The target is the polymerase beta nucleotidyltransferase domain-containing protein from Bacteria candidate phyla.

Target sequence: MSKADVKKIVKKYAKNLHKSDFPFSAIYLFGSHVTGKARKWSDIDVAVISNKLKGNKEKNILRLWQLRRDIDTRIEPLGFTVREFQNDEDPMVYEIRKTGIRIM

Starting nanobody, numbered sequentially along the chain: EVQLVESGGGLVQPGGSLRLSCAASGFTLYAYYTYWVRQAPGKGLEWVSEIKPFDTSVKYADSVEGRFTISRDNAKNTLYLQMNSLRPEDTAVYYCAKNYYSRRFRRLEFLSRGQGTLVTVSS

Here is the predicted structure of the unmutated complex.
């Protein structure tokens, strides 16, 4: 599966979030599909930046996992509020901001 | 307060079985990546098994696949590891652990984990 195919999958996921009233400020692709170490069955690591996650974070993260089901079950969503994604002290945030590809 | 408490360890002969339990409090196991990791005497931490958040997808280290089964009881907020066909090399302290994101992006020693339960597999 090419990086271009993975980007198309992530764009479909973003459209599905929008249709489902899940607002976001940004969507990033990161992980093995960006570093070139991905295998066919590798997870598609997607960061979703959204202030919807300020309220009832557990419920809204569950929603991100539900909304992948009709798109591609390899998608592993990781959610951040806008403020959380500005925190470079979080090693995961730093990695995504430095090496990730912004899709939306 | 977040706590993970492992139990069910003990002495067992090779070929035997044990079931480990991990009782979680202060957070919902279902919402996190949850793990079993182990540490053999004099060695570093080794990842054993994973359950993904909100899903039933599981993964195993090659050394235990086909012998160990990870599971989660969401009503009891408890993680389990069923260990069958035990071997002497499975001797270790077993920890349950959690993380907000996949352990692929984090060193094992930084996972939030309990105090561990000792499993000894010996003739």
């Amino acid at each position: 599966m090419s990086k271009a195919d993975v980007k198309k999958i992530v764009k479909k996921y973003a459209k599905n979030l929008h249709k489902s009233d899940f607002p976001f400020s940004a969507i990033y692709l990161f992980g093995s599909h960006v570093t070139g170490k991905a295998r066919k069955w590798s997870d598609i690591d997607v960061a979703v930046i959204s202030n919807k996650l300020k309220g009832n974070k557990e419920k809204n993260i569950l929603r991100l996992w539900q909304l992948r089901r009709d798109i591609d079950t390899r998608i592993e969503p990781l959610g951040f509020t806008v403020r959380e994604f500005q925190n470079d002290e979080d090693p995961m945030v730093y990695e995504i901001r430095k090496t990730g590809i912004r899709i939306m | 307060e977040v706590q993970l408490v492992e139990s069910g360890g003990g002495l067992v002969q090779p070929g035997g079985s044990l079931r480990l339990s991990c009782a979680a409090s202060g957070f919902t196991l279902y919402a996190y990546y949850t793990y079993w990791v182990r540490q053999a005497p004099g060695k570093g931490l080794e990842w054993v098994s994973e359950i993904k958040p909100f899903d039933t997808s599981v993964k195993y280290a090659d050394s235990v696949e086909g012998r160990f089964t990870i599971s989660r009881d969401n009503a009891k907020n408890t993680l389990y590891l069923q260990m069958n066909s035990l071997r002497p090399e499975d001797t270790a302290v077993y920890y349950c652990a959690k993380n907000y994101y996949s352990r692929r992006f984090r060193r094992l020693e930084f996972l939030s984990r309990g105090q561990g339960t000792l499993v000894t597999v010996s003739s």

All structures and binding outcomes here were computed, and none was measured in an assay.

## Design 1

Changing the binder's tyrosine 101 to arginine and phenylalanine 105 to leucine decreased predicted affinity. In the starting CDR3 loop, Tyr101 had rested against target Leu78 and Met92, and Phe105 against target Phe30, Gly31, Asp45 and Met92. The variant could not be placed reliably, perhaps because this largely nonpolar patch lost both aromatic partners. The starting nanobody remained the running best.

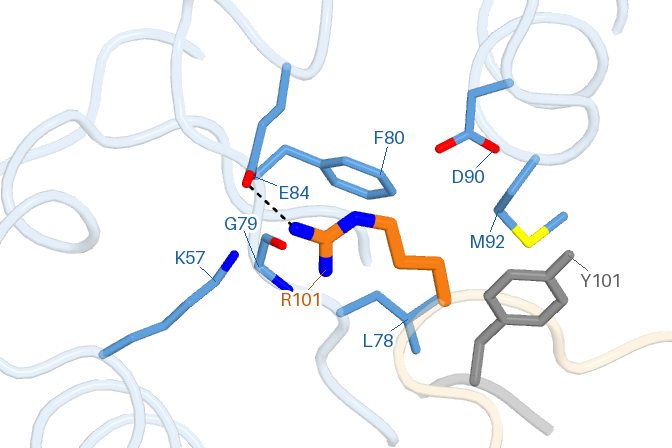
Tyrosine 101 (gray) to arginine (orange), with target residues in blue, including Leu78, Asp90 and Met92. Only one of the repeated predictions is pictured each time, with dashes for its possible hydrogen bonds; the text counts only contacts that most of the models share.

## Design 2

Swapping threonine 28 to aspartate and tyrosine 101 to phenylalanine sharply lowered predicted affinity. Thr28 had hydrogen-bonded to target Glu58, which an aspartate might repel, while position 101 lost only its hydroxyl. No dependable binding geometry emerged, and neither swap could be singled out.

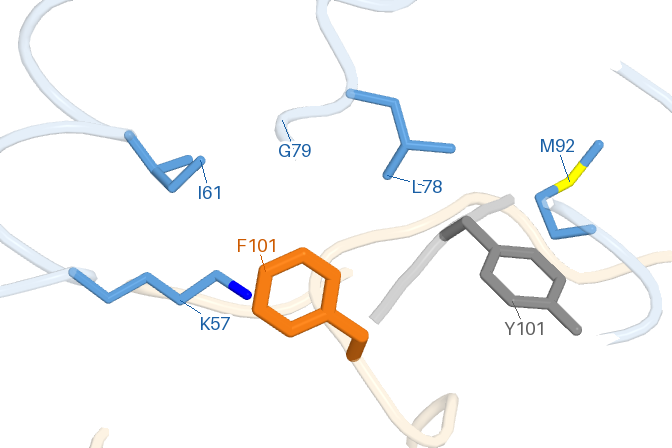
Tyrosine 101 to phenylalanine, overlaid on the earlier pose near target Leu78 and Met92.

## Design 3

Lysine 52 to arginine, with proline 53 to alanine, was expected to reduce affinity. Both original residues had touched target Trp65, and Lys52 had formed salt bridges with target Asp43 and Glu76. The new pose was uncertain. Since the positive charge survived, arginine's bulk or the loss of proline's rigidity may have mattered.

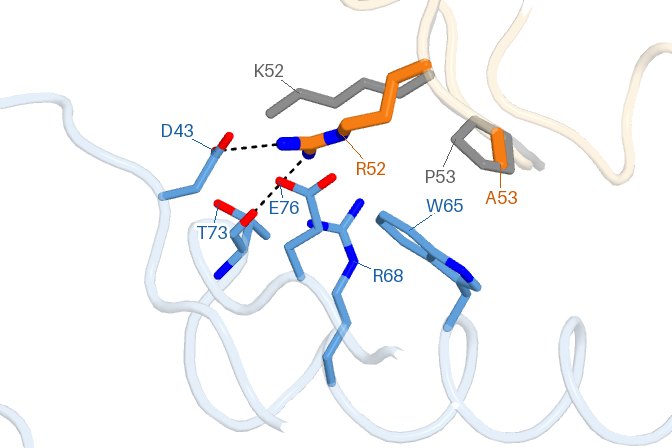
Lysine 52 to arginine and proline 53 to alanine, near target Asp43, Trp65 and Glu76.

## Design 4

With tyrosine 30 changed to glutamate and tyrosine 100 to arginine, predicted affinity increased. Tyr30 had lacked a steady partner, whereas Glu30 touched target Leu62. Tyr100 had lain against target Lys57 and Leu78 and hydrogen-bonded to the Gly79 backbone; Arg100 instead made a salt bridge with target Asp90.

The binder shifted, bringing its Phe54 away from target Ile61 and onto Gln66, and separating its Lys52 from target Asp43. Either swap could have supplied the gain, and both entered the running best.

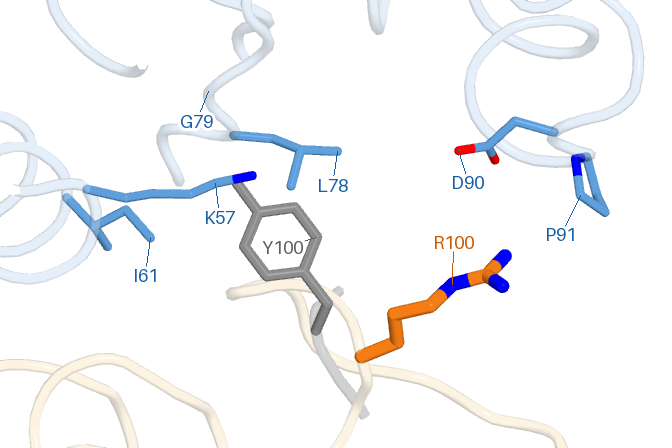
Tyrosine 100 to arginine, with target Lys57, Leu78, Gly79 and Asp90.

## Design 5

Phenylalanine 27 to lysine and threonine 28 to leucine were together expected to enhance affinity. Phe27 had only grazed target Glu58, but Lys27 settled against it, plausibly helped by their opposite charges. Leu28 gave up threonine's side-chain hydrogen bond to Glu58 while keeping the backbone bond and the packing.

A shift in pose restored the bridge from Lys52 to target Asp43, although it left Arg100 near the similarly charged target Lys57. Both swaps were carried forward.

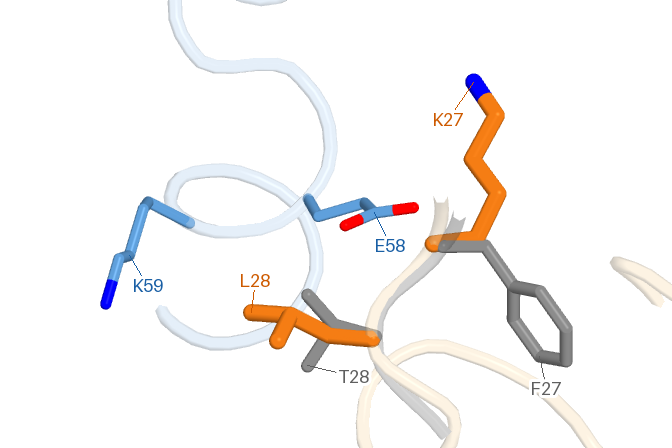
Threonine 28 to leucine and phenylalanine 27 to lysine, beside target Glu58 and Lys59.

## Design 6

Changing phenylalanine 54 to tyrosine and tyrosine 101 to phenylalanine greatly decreased predicted affinity. Tyr54 still met target Leu62, Trp65 and Gln66, but hydrogen-bonded to Arg69 where Phe54 had leaned on it. Phe101 retained target Leu78 and Met92. Elsewhere, Lys27 left target Glu58 and Lys52 approached target Arg68. These modest differences did not readily explain so large a loss.

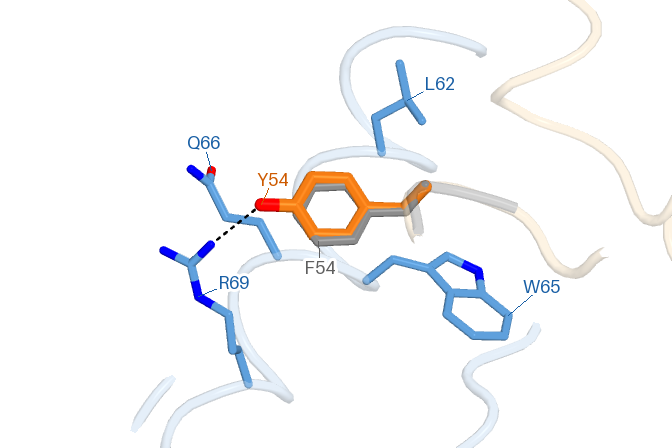
Phenylalanine 54 to tyrosine, among target Leu62, Trp65, Gln66 and Arg69.

## Design 7

Lysine 52 to asparagine, paired with arginine 100 to tryptophan, was expected to reduce affinity substantially. No credible pose was found. Removing Arg100 might have eased repulsion from target Lys57, but a short, neutral asparagine could not reproduce the salt bridges from Lys52 to target Asp43 and Glu76.

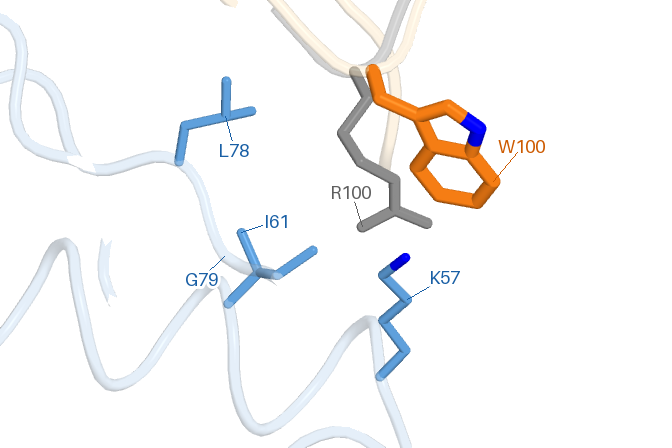
Arginine 100 to tryptophan, near target Lys57, Ile61 and Leu78.

## Design 8

After swaps of tyrosine 32 to proline and arginine 104 to tryptophan, predicted affinity fell steeply. Tyr32 had hydrogen-bonded to target Glu58, and Arg104 had paired with an acidic cluster of target Asp43, Asp45 and Glu76. The variant's placement was unresolved, but losing both the hydroxyl and the positive charge probably left these acids poorly matched.

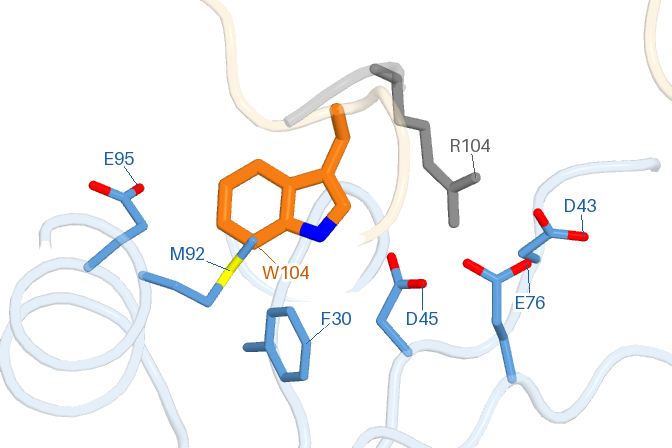
Arginine 104 to tryptophan, with target Asp43, Asp45 and Glu76.

## Design 9

Tyrosine 33 to arginine and aspartate 55 to tryptophan brought a large decrease in predicted affinity. Tyr33 had contacted target Trp65 and hydrogen-bonded to Glu76; Arg33 formed a salt bridge with Glu76 but lost Trp65. Trp55 found no lasting partner, forfeiting the bridge from Asp55 to target Arg68. As the binder moved, its Arg103 replaced Arg104 at target Asp45. The new charge pairs apparently failed to offset the losses.

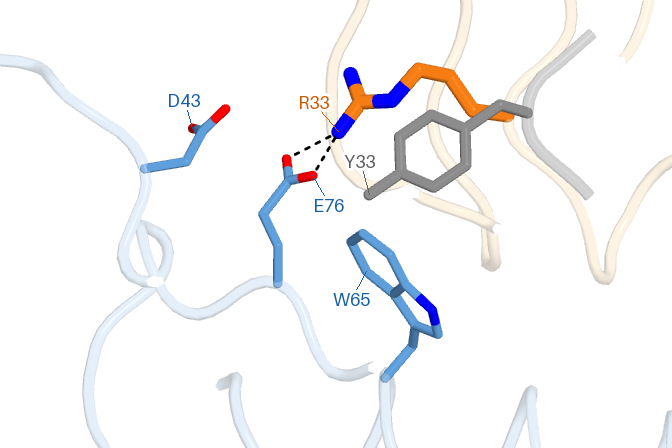
Tyrosine 33 to arginine, near target Asp43, Trp65 and Glu76.

## Design 10

Swapping leucine 28 to histidine and lysine 52 to tyrosine was expected to reduce affinity markedly. Leu28 had engaged target Glu58, and Lys52 target Asp43 and Glu76. As with the earlier replacements of Lys52, no reliable complex emerged. This suggested a preference for lysine, although a second swap accompanied it each time.

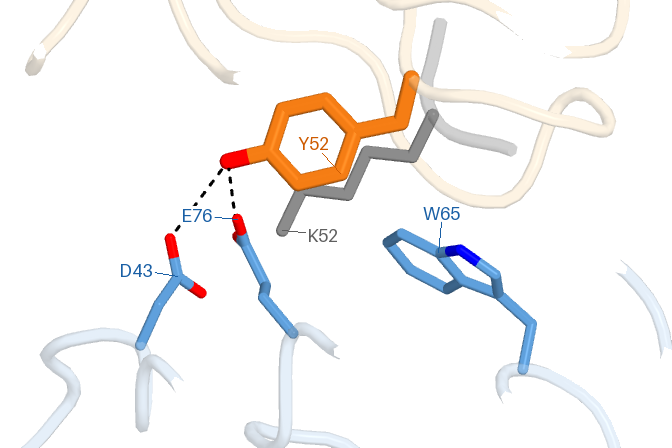
Lysine 52 to tyrosine, beside target Asp43, Trp65 and Glu76.

## Design 11

Leucine 28 to tyrosine, combined with tyrosine 33 to leucine, strongly decreased predicted affinity. The new contacts could not be established. Leucine lacked the ring and hydroxyl that Tyr33 had offered target Trp65 and Glu76, and Tyr28 may have been awkwardly large beside target Glu58.

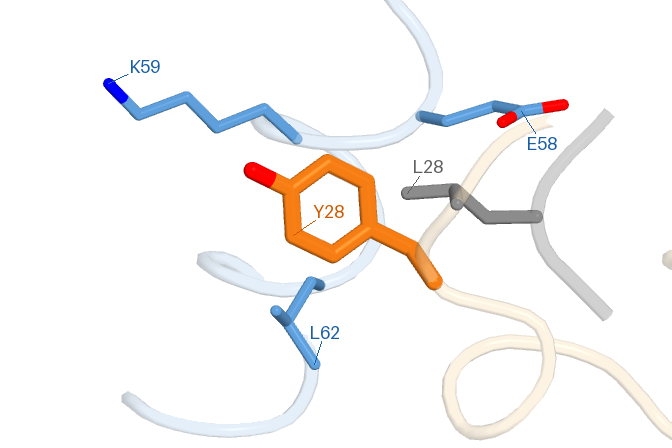
Leucine 28 to tyrosine, with target Glu58, Lys59 and Leu62.

## Design 12

When glutamate 30 went to aspartate and serine 102 to glycine, predicted affinity dropped considerably. Asp30 kept the contact with target Leu62. Ser102 had just brushed target Glu76, and Gly102 made similarly faint contact with target Trp65, Pro77 and Leu78. The pose changed, taking Lys52 away from target Asp43 and toward Arg68. Glycine may have loosened CDR3, but the local contacts gave no clear explanation.

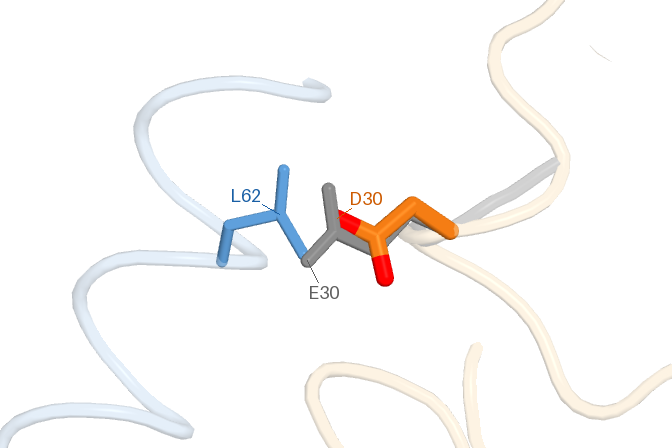
Glutamate 30 to aspartate, beside target Leu62.

## Design 13

Alanine 31 to histidine and phenylalanine 54 to isoleucine were expected to reduce affinity greatly. Ala31 had fitted against target Glu58 and Leu62, while Phe54 had spanned target Leu62, Trp65, Gln66 and Arg69. Without a trustworthy pose, crowding by histidine and poorer coverage by branched isoleucine both remained possible causes.

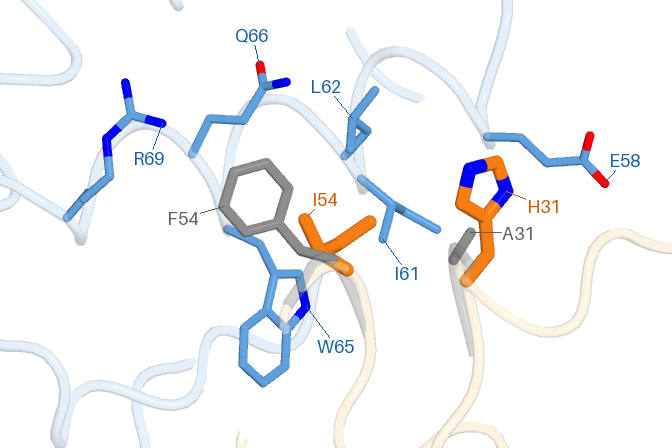
Phenylalanine 54 to isoleucine and alanine 31 to histidine, near target Glu58, Leu62, Trp65 and Arg69.

## Design 14

Changing tyrosine 33 to serine and arginine 100 to leucine sharply decreased predicted affinity. The binding geometry was again uncertain. Serine was probably too short to reach target Trp65 and Glu76 as tyrosine had, and any relief from removing the charge near target Lys57 seemed insufficient.

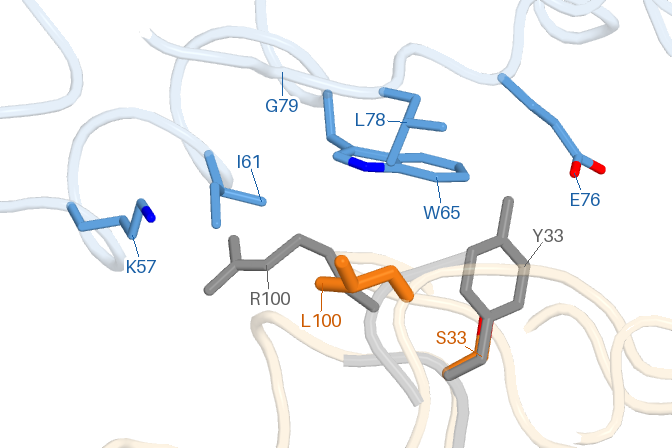
Arginine 100 to leucine and tyrosine 33 to serine, overlaid on the earlier pose with target Lys57, Trp65 and Glu76.

## Design 15

Phenylalanine 54 to leucine, with phenylalanine 105 to alanine, lowered predicted affinity. Leu54 preserved the contacts with target Leu62, Trp65, Gln66 and Arg69, whereas Ala105 lost those with target Phe30, Gly31, Asp45 and Met92. The uncovered patch was a plausible cause, though leucine may also have fitted less closely.

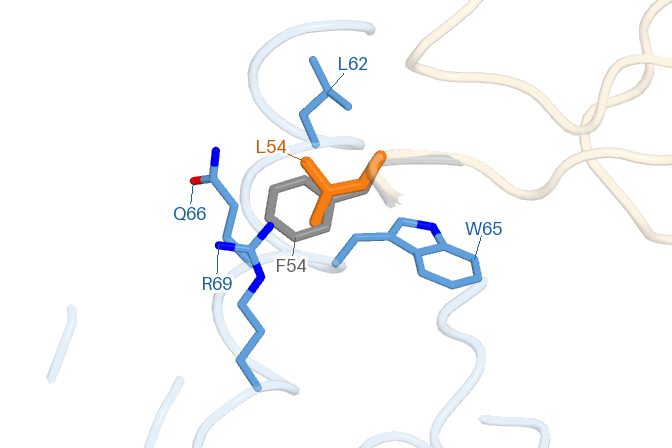
Phenylalanine 54 to leucine, among target Leu62, Trp65, Gln66 and Arg69.

## Design 16

Swaps of proline 53 to tryptophan and phenylalanine 105 to tryptophan were expected to reduce affinity severely. Pro53 had sat against target Trp65, and Phe105 against the patch around target Phe30 and Met92. The variant had no convincing placement, possibly because one or both indole rings were too bulky.

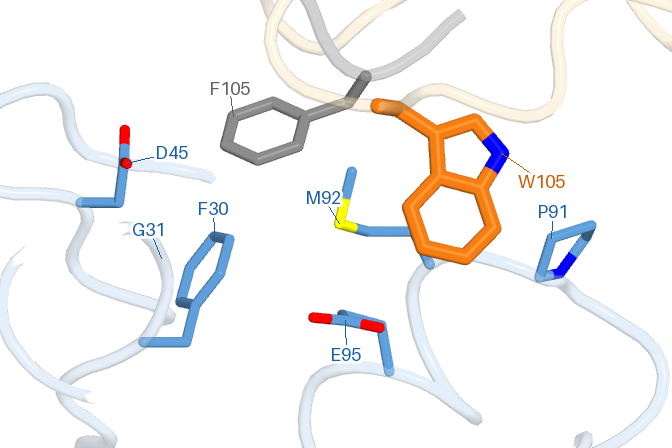
Phenylalanine 105 to tryptophan, near target Phe30, Asp45 and Met92.

## Design 17

With leucine 28 changed to isoleucine and phenylalanine 110 to aspartate, predicted affinity increased. Ile28 kept leucine's packing and backbone hydrogen bond with target Glu58, and position 110 had no stable target contact before or after.

The benefit may therefore have been indirect. In a shifted pose, Arg100 left target Lys57 and bridged to Asp90, which also accepted a hydrogen bond from binder Tyr101. Lys52, however, lost target Asp43 and neared Arg68. This design became the running best.

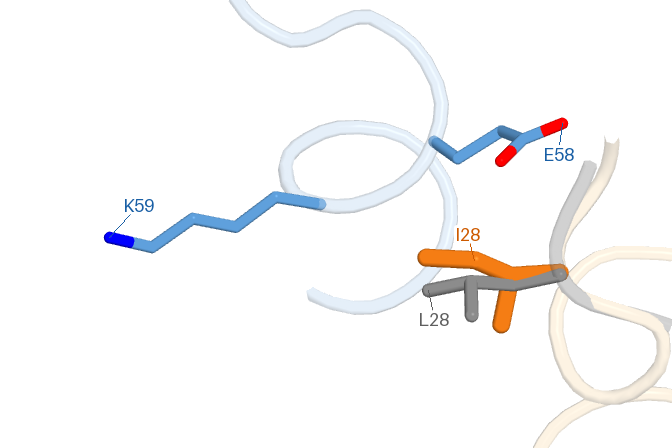
Leucine 28 to isoleucine, beside target Glu58 and Lys59.

## Design 18

Returning isoleucine 28 to leucine while changing serine 102 to leucine greatly decreased predicted affinity. Position 28 held its contacts, but Leu102 exchanged serine's hydrogen bond to target Trp65 for contact with target Lys57 and Ile61. Arg100 and Tyr101 both lost target Asp90, and Tyr101 also left target Leu78. New bridges from Arg103 to target Asp90 and from Lys52 to target Asp43 apparently did not compensate.

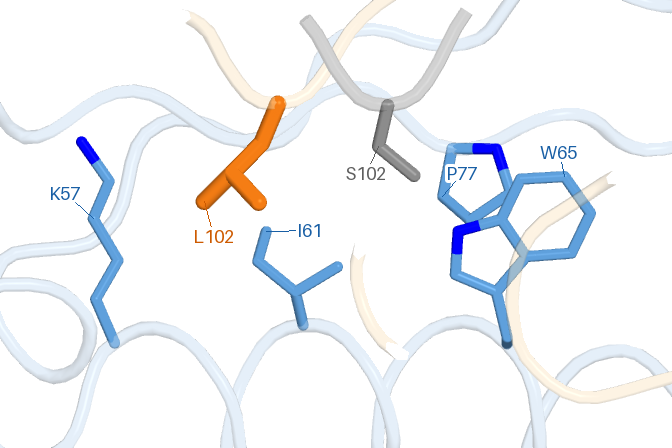
Serine 102 to leucine, with target Lys57, Ile61, Trp65 and Pro77.

## What the target wants

Design 17 was the best overall, with predicted affinity far above that of the starting nanobody. It carried Lys27, Ile28, Glu30, Arg100 and Asp110.

Final sequence: EVQLVESGGGLVQPGGSLRLSCAASGKILEAYYTYWVRQAPGKGLEWVSEIKPFDTSVKYADSVEGRFTISRDNAKNTLYLQMNSLRPEDTAVYYCAKNRYSRRFRRLEDLSRGQGTLVTVSS

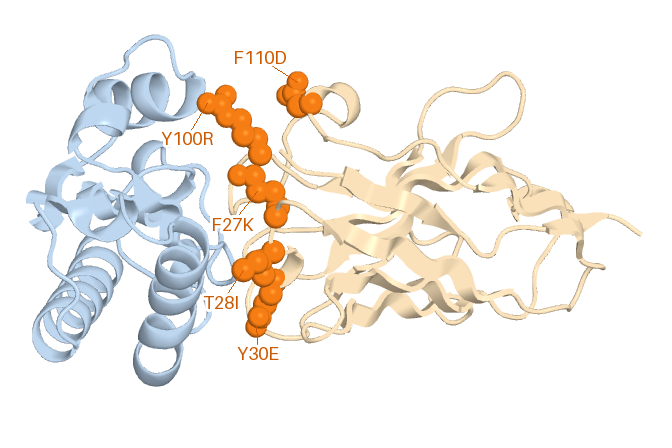
The final complex, with the target in pale blue, the binder in pale orange and side chains that differ from the start as orange spheres.

Along the target's helical surface, the predictions favored binder Lys27, Ile28, a small Ala31 and a hydrogen-bonding Tyr32 around target Glu58, with Glu30 against target Leu62. Target Trp65 was best served by the rings of binder Tyr33, Pro53 and Phe54 and a hydrogen bond from Ser102.

They also favored complementary charges: binder Lys52, Arg103 and Arg104 at the target's Asp43, Asp45 and Glu76 cluster, Arg100 at target Asp90, Arg106 at target Glu95, and Asp55 at target Arg68. Tyr101 offered a ring to target Leu78 and Met92 and a hydrogen bond to Asp90. Target Phe30, initially covered by binder Phe105, was finally covered by Arg103.

Because swaps came in pairs, individual preferences remained inferences. The predictions disfavored designs that replaced Lys52 or Arg104, altered the aromatic residues at 33, 54, 101 or 105, or added bulk at 31, 53 or 102.